Target, a helix-turn-helix domain from a Bacillus RpiR family protein: MKSLYRILELEKDEISSSEKLILLTIAIYSDNKFIPFSITELENYSNLSRATVTRLVKQLEEKGFIEVQRNGTATNSYKVTL

Starting design, a 69-residue minibinder: SEEEREREAEELKQLIKAFLRVLKKGAKRLKRMGRTGDKEAQRSYRRIIKIGYEVYRKYRRRWREIKAQ

Predicted structure:
């Protein structure tokens, strides 16, 4: 629950608006648990290209704002770690 | 500067519009979950959506404050 409020408080030099949108989208659906969330679903909710979503997910993971479970060929699962 | 404030306001406006789309899709999903019978998951998801709208309103307030400067 606190993840949504913490995302609101992140500064512009910590996170871009596009990164915030992806992070908020994951937070609304994942709660404090890993939940499968396809790149296509993230594209549809964010209205961003697949390439952009893929890059932003990687950036968010590198910053430590999300954890990603990669399941081989299966859909990735995400959890916000703020 | 005023140009930075205008750019910030426009970027925030676009974020707010996109986030509202996410919330509306989530609310529709919540209504459809009523058929699954998993009441604990449904209750938890309802709380998350409620908090999402609270965050949305805070983003709107921040946007209005920037515009009022």
């Amino acid at each position: 629950m606190k993840s949504l409020y913490r995302i609101l408080e992140l500064e512009k030099d910590e996170i871009s608006s596009s990164e915030k949108l992806i992070l908020l989208t994951i937070a609304i659906y994942s709660d404090n648990k890993f939940i499968p969330f396809s790149i296509t679903e993230l594209e549809n909710y964010s209205n961003l290209s697949r390439a952009t979503v893929t890059r932003l997910v990687k950036q968010l993971e590198e910053k430590g704002f999300i954890e990603v479970q990669r399941n081989g060929t299966a859909t990735n699962s995400y959890k916000v770690t703020l | 500067s005023e140009e930075e404030r205008e750019r910030e306001a426009e970027e925030l406006k676009q974020l707010i519009k996109a986030f509202l789309r996410v919330l509306k899709k989530g609310a529709k999903r919540l209504k459809r979950m009523g058929r699954t019978g998993d009441k604990e998951a449904q209750r938890s998801y309802r709380r998350i959506i409620k908090i999402g709208y609270e965050v949305y309103r805070k983003y709107r307030r921040r946007w209005r404050e920037i515009k009022a400067q």

The site was a largely helical face of the target, with a hydrophobic middle and polar and charged residues around it. The binder laid two helices across this face. From helix 1, binder L15, A18, F19, V22 and L23 covered target L21, L24, T25 and I28, while binder K25, G26 and R29 lay toward target Y29, N44 and Y45. From helix 2, binder Y45 and I48 met target Y29 and I28, and binder I51, V55, K58 and Y59 ran along target L4, Y5 and L8.

Every structure and binding outcome described here was predicted by computer, and none was measured. Each mutant was built on the best design so far, called the template, and compared with it.

## Mutant 1: R29L

The swap R29L, in helix 1, came out behind in the prediction. In the template, the arginine rested against the ring of target Y29. The mutant could not be placed on the target with confidence, so the leucine's contacts were unknown. A long side chain with a charged tip may suit this partly polar edge better than a shorter hydrophobic one. R29 was kept.

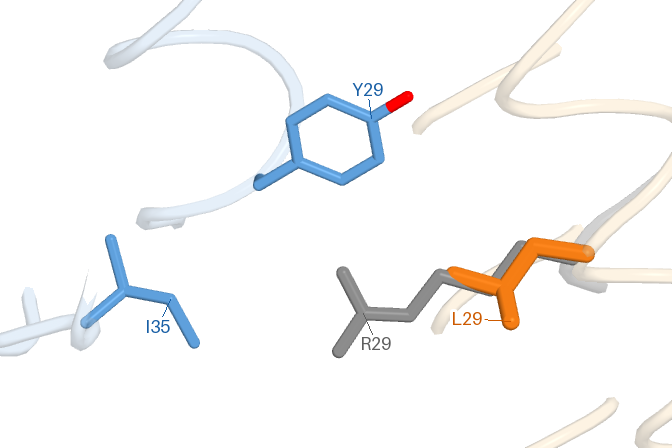
R29L near target Y29 and I35, with the old side chain in gray, the new one in orange and target residues in blue. These views use one predicted model apiece and draw its polar contacts as dashes; the text counts only contacts that most of the models share.

## Mutant 2: V22L

V22L, in helix 1, fell far behind in the prediction. The valine had been nestled against target T25 and Y45, and no reliable arrangement of the complex emerged with leucine. Both side chains are hydrophobic, which suggested a problem of shape: leucine reaches farther from the backbone and may not fit where the two proteins approach closely. The template was unchanged.

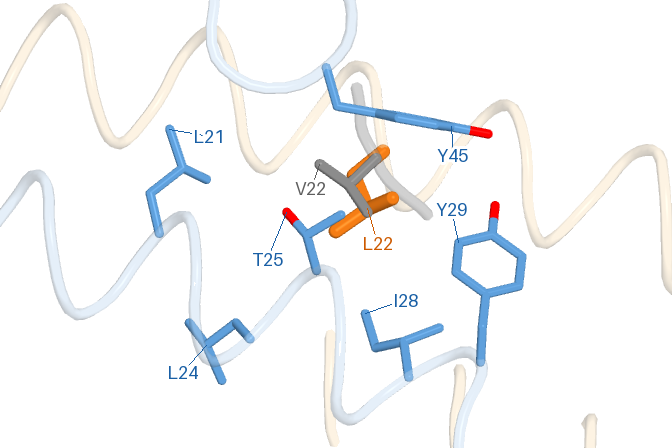
V22L among target L21, L24, T25, I28, Y29 and Y45.

## Mutant 3: I48N

With I48N in helix 2, the design came out far ahead in the prediction. The isoleucine had made nonpolar contact with target M1 and I28. Asparagine stayed against I28 and added a hydrogen bond to its backbone. Elsewhere, binder R29 gained a salt bridge with target E41, and binder Y59 lost contact with target L24.

Backbone groups near the end of a helix often lack partners, and an amide can satisfy them where a hydrocarbon cannot. That probably contributed to the gain, perhaps along with a small shift in how the binder sat. This mutant became the template.

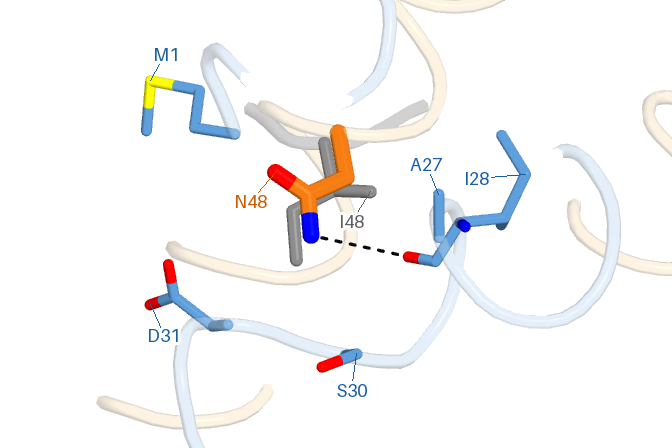
I48N beside target M1, A27, I28, S30 and D31.

## Mutant 4: G26F

The prediction put G26F, in helix 1, far ahead of the template. Glycine, having no side chain, had only grazed target Y29 and Y45. The phenylalanine ring lay against both tyrosines and also reached target T25 and I28, while binder R29 gained a hydrogen bond to target Y29. The ring seemed to fill a hollow that glycine had left empty, burying nonpolar surface on both sides. Replacing glycine may also have steadied the helix. The template now carried I48N+G26F.

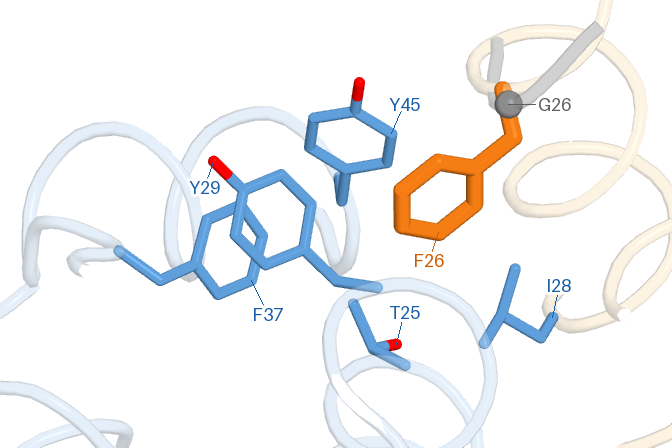
G26F with target T25, I28, Y29, F37 and Y45.

## Mutant 5: A18V

A18V, earlier in helix 1, finished behind in the prediction. Alanine and valine both touched target L21, so the larger side chain found no new partner, and on the other helix binder V55 lost contact with target L8. The added bulk may have nudged the binder away from a close fit, and valine is also less favorable in a helix. A18 stayed.

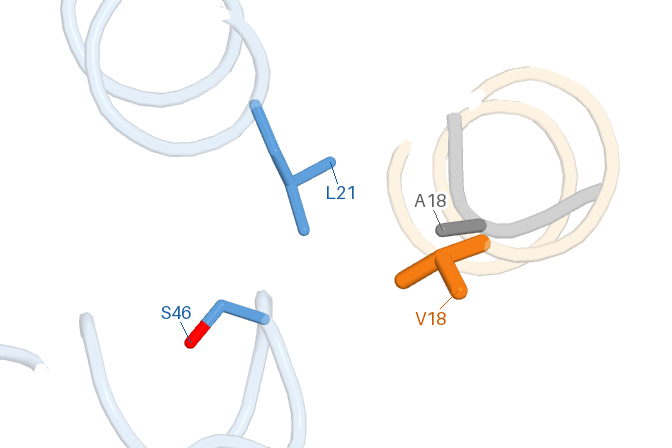
A18V next to target L21 and S46.

## Mutant 6: F26W

Swapping F26W left the design far behind in the prediction. Tryptophan held on to target I28 and Y29 and reached F37, but gave up the contacts that phenylalanine made with target T25 and Y45. Binder V55 also parted from target L8. The double ring was probably too large to sit in the hollow as phenylalanine did, and the swap was dropped.

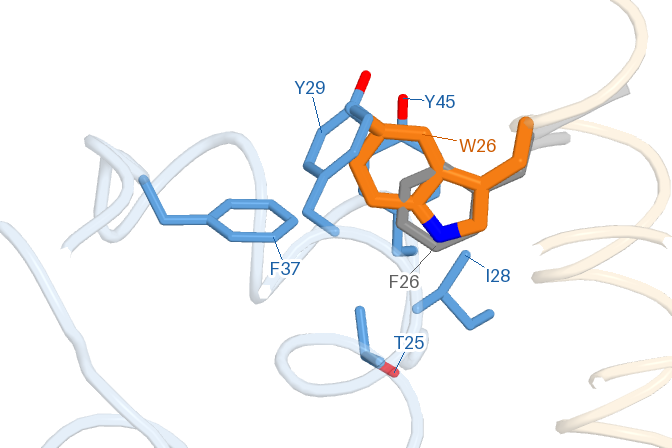
F26W among target T25, I28, Y29, F37 and Y45.

## Mutant 7: F26Y

F26Y came out far behind in the prediction. Locally little looked amiss, since tyrosine kept the contacts with target T25, I28, Y29 and Y45 and added a hydrogen bond to the T25 backbone. Farther off, binder R29 lost its salt bridge with target E41, and binder V55 and Y59 separated from target L8 and K20, respectively.

Making room for the hydroxyl may have displaced the binder, and burying a polar group can cost more than its hydrogen bond returns. Together with glycine and tryptophan, this pointed to a space about the size of a plain phenyl ring. F26 was retained.

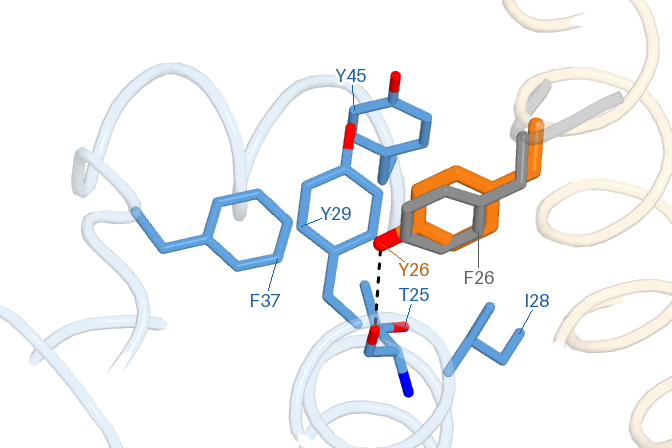
F26Y with target T25, I28, Y29, F37 and Y45.

## Mutant 8: Y45L

Y45L, in the binder's helix 2, moved the design ahead in the prediction. The tyrosine had leaned on target Y29, whereas the leucine lay against target I28, which binder F26 and N48 also touched. A smaller aliphatic side chain may have fitted more easily beside this cluster, and leucine is a good helix former. The swap was carried forward, making the template I48N+G26F+Y45L.

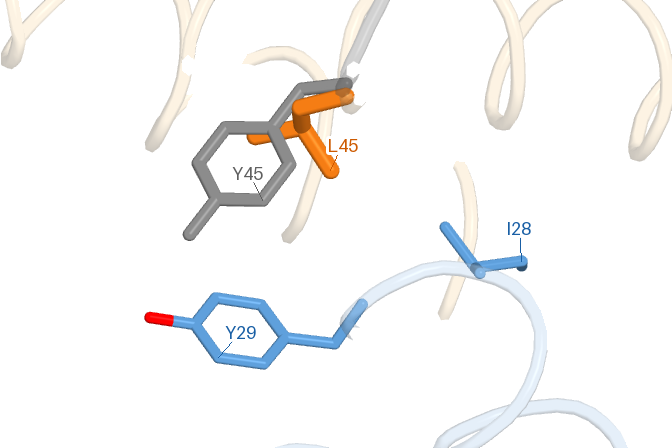
The binder's Y45L swap beside target I28 and Y29.

## Mutant 9: E54Q

E54Q, in helix 2, came out level with the template in the prediction. Glutamate formed a hydrogen bond with target Y5, and glutamine did the same. The two are nearly alike in length, so the position appeared to work with a polar tip whether or not it was charged. The template kept E54.

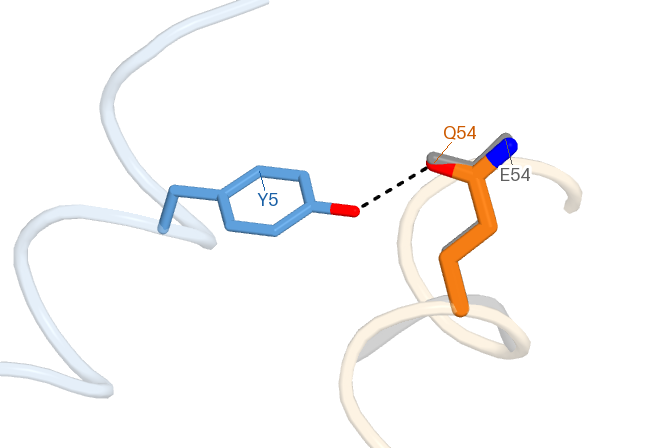
E54Q next to target Y5.

## Mutant 10: Y59R

The prediction placed Y59R, late in helix 2, behind the template. Tyrosine had touched target L8 and K20, and arginine kept only L8. Along the same helix, binder I51 moved from target K2 to M1, binder V55 lost target Y5, and binder R47 was no longer near the like charge of target K2. A positive side chain was plausibly a poor match for a spot flanked by a leucine and a lysine. Y59 remained.

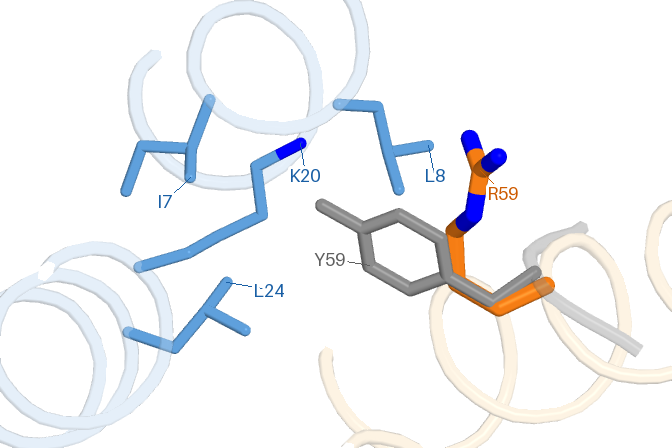
Y59R among target I7, L8, K20 and L24.

## Mutant 11: N48Y

N48Y, in helix 2, neither gained nor lost ground in the prediction. Tyrosine gave up the hydrogen bond to the backbone of target I28 but still touched that residue, extended to target K2 and D31, and hydrogen-bonded to D31. Binder L45 lost its contact with target I28.

Asparagine and tyrosine each combined contact with I28 and a hydrogen bond to the target, which the original isoleucine side chain could not do. That may explain why such different shapes fared alike. N48 stayed in the template.

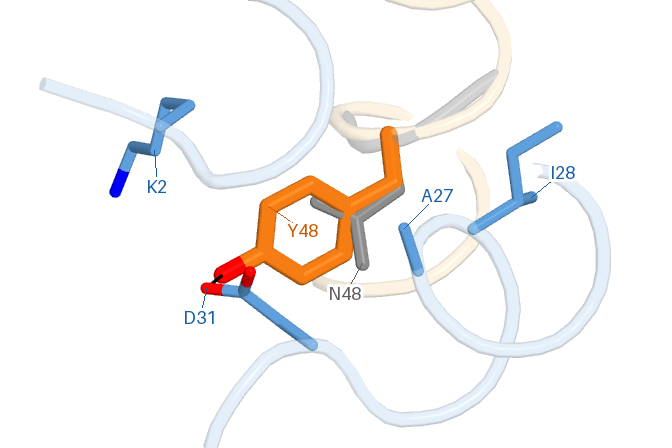
N48Y with target K2, A27, I28 and D31.

## Mutant 12: K25T

With K25T in helix 1, the prediction was about even. The lysine had lain along target Y45 and hydrogen-bonded to the backbone of target N44, and threonine kept only the Y45 contact. One turn away, binder R21 gained a hydrogen bond to the backbone of target Y45 and a contact with target N47, possibly offsetting the loss. Binder L45 again left target I28 with no net cost, so that contact alone seemed unlikely to explain the benefit of Y45L. The swap was not adopted.

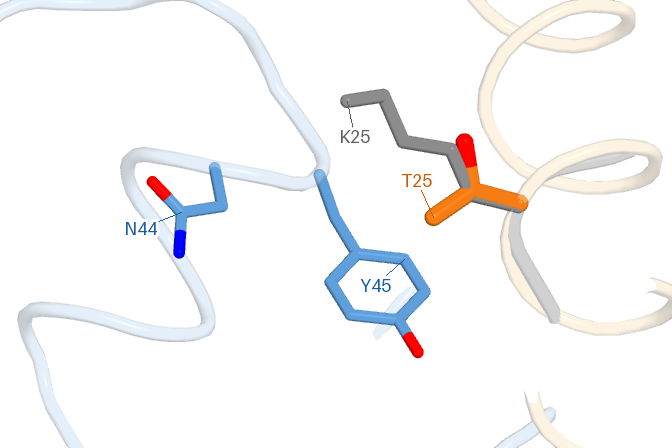
K25T beside target N44 and Y45.

## Mutant 13: K25L

K25L roughly tied with the template in the prediction. Leucine preserved the contact with target Y45 but could not form the lysine's hydrogen bond. Binder R21 bonded to the backbone of target N44 and Y45 instead, and binder L45 picked up target Y29. As with threonine, a neighboring side chain seemed able to take over the lysine's polar role. K25 was kept.

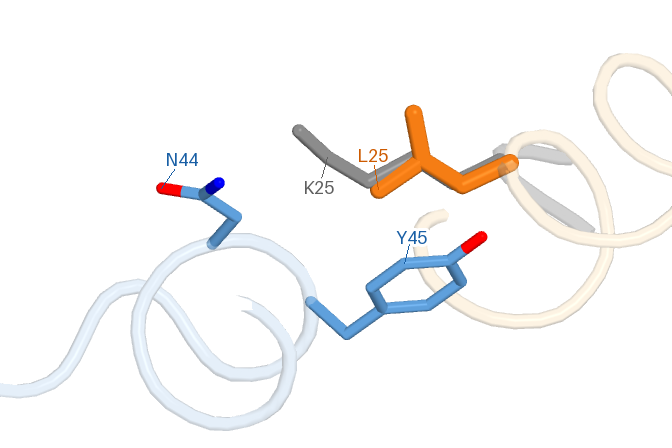
K25L near target N44 and Y45.

## Mutant 14: Y59L

Y59L, in helix 2, made little difference in the prediction. Leucine stayed against target L8 and no longer reached K20. Binder I51 lost target K2, while binder R47 and R62 were no longer close to the like charges of target K2 and K20, respectively.

Leucine and arginine both gave up the K20 contact, yet only arginine fell behind. An uncharged, largely hydrophobic partner for target L8 therefore seemed more important than the aromatic ring. The template did not change.

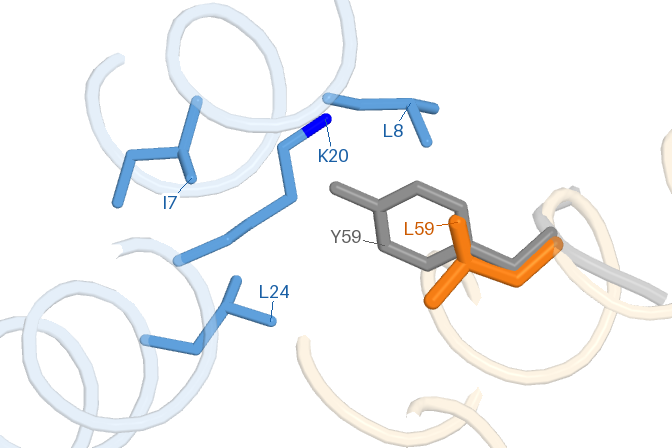
Y59L among target I7, L8, K20 and L24.

## Mutant 15: K25R

The prediction had K25R, in helix 1, on a par with the template. Arginine reproduced both the lysine's hydrogen bond to the backbone of target N44 and its contact with target Y45. Every residue tried here touched that tyrosine, and neither charge nor length appeared to matter much. The lysine was left in place.

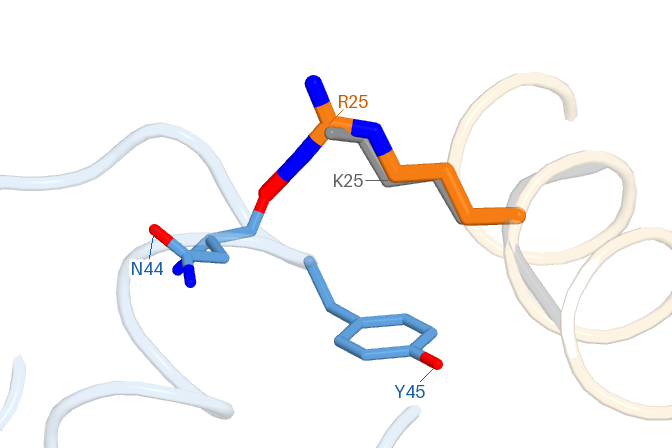
K25R with target N44 and Y45.

## Mutant 16: V22H

V22H, in helix 1, ended far behind in the prediction. Where valine had simply fitted against target T25 and Y45, histidine touched target L21, Y45 and S46 and formed hydrogen bonds to T25 and the Y45 backbone. Binder R29, however, lost a hydrogen bond that it made to target Y45 in the template, and binder R47 moved away from target K2.

The new contacts did not by themselves explain so large a drop. Since leucine also fared badly, the likeliest reading was a space too tight for residues larger than valine, perhaps with an added cost for burying a polar ring. V22 was retained.

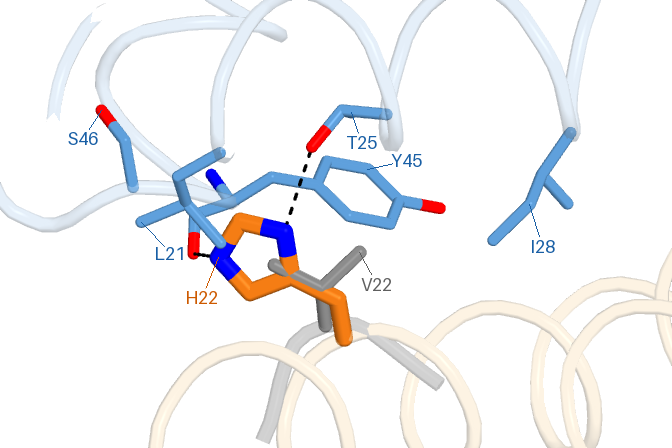
V22H among target L21, T25, I28, Y45 and S46.

## Mutant 17: L45P

L45P, in helix 2, came out far behind in the prediction. Leucine had rested on target I28, while proline made no lasting contact with the target. The effect spread to helix 1, where binder F26 lost target T25, F37 and Y45. Proline lacks the backbone NH needed for helical hydrogen bonding, so it probably distorted helix 2 and unseated the nearby phenylalanine. L45 stayed.

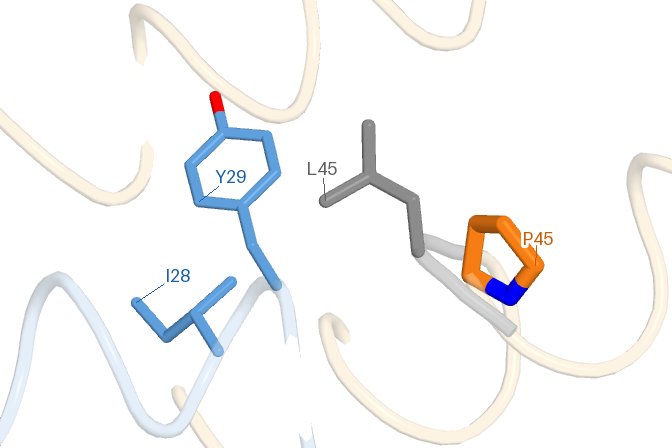
L45P beside target I28 and Y29.

## The final template

The best design carried I48N+G26F+Y45L. It came out far ahead of the start in the prediction, and its interface was modelled with confidence.

Final sequence: SEEEREREAEELKQLIKAFLRVLKKFAKRLKRMGRTGDKEAQRSLRRNIKIGYEVYRKYRRRWREIKAQ

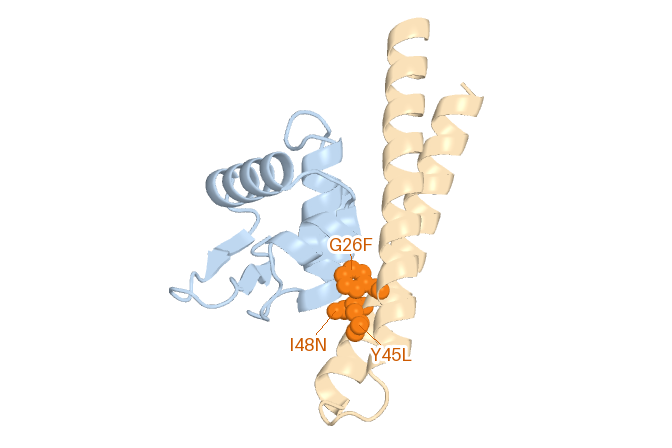
The whole final complex, with the target in pale blue, the binder in pale orange and the side chains changed by I48N+G26F+Y45L as orange spheres.

## What the target wants from a binder

The predictions favored a close nonpolar fit around target T25, I28, Y29 and Y45. Binder position 26 did best with phenylalanine, far ahead of glycine, tyrosine and tryptophan. Next to it, small side chains were preferred, with valine at 22 and alanine at 18. Binder L15, F19 and L23 on helix 1, and I51, V55 and K58 on helix 2, supplied much of the remaining modelled contact but were never varied.

Around this core, the predictions favored a side chain at binder position 48 that could both touch target I28 and form a hydrogen bond, as asparagine and tyrosine did. Leucine was preferred at 45, and an uncharged tyrosine or leucine at 59, against target L8. Arginine was preferred to leucine at 29, and in the final model it engaged target Y29, E41 and Y45. Binder position 25 accepted lysine, arginine, threonine or leucine, and 54 accepted glutamate or glutamine.

The swaps to avoid, by these predictions, were extra bulk at binder positions 18 and 22, a ring larger than phenylalanine's at 26, arginine at 59 near target K20, and proline at 45 within the helix. At the tight positions 22 and 26, new hydrogen bonds did not make up for what appeared to be a poorer fit.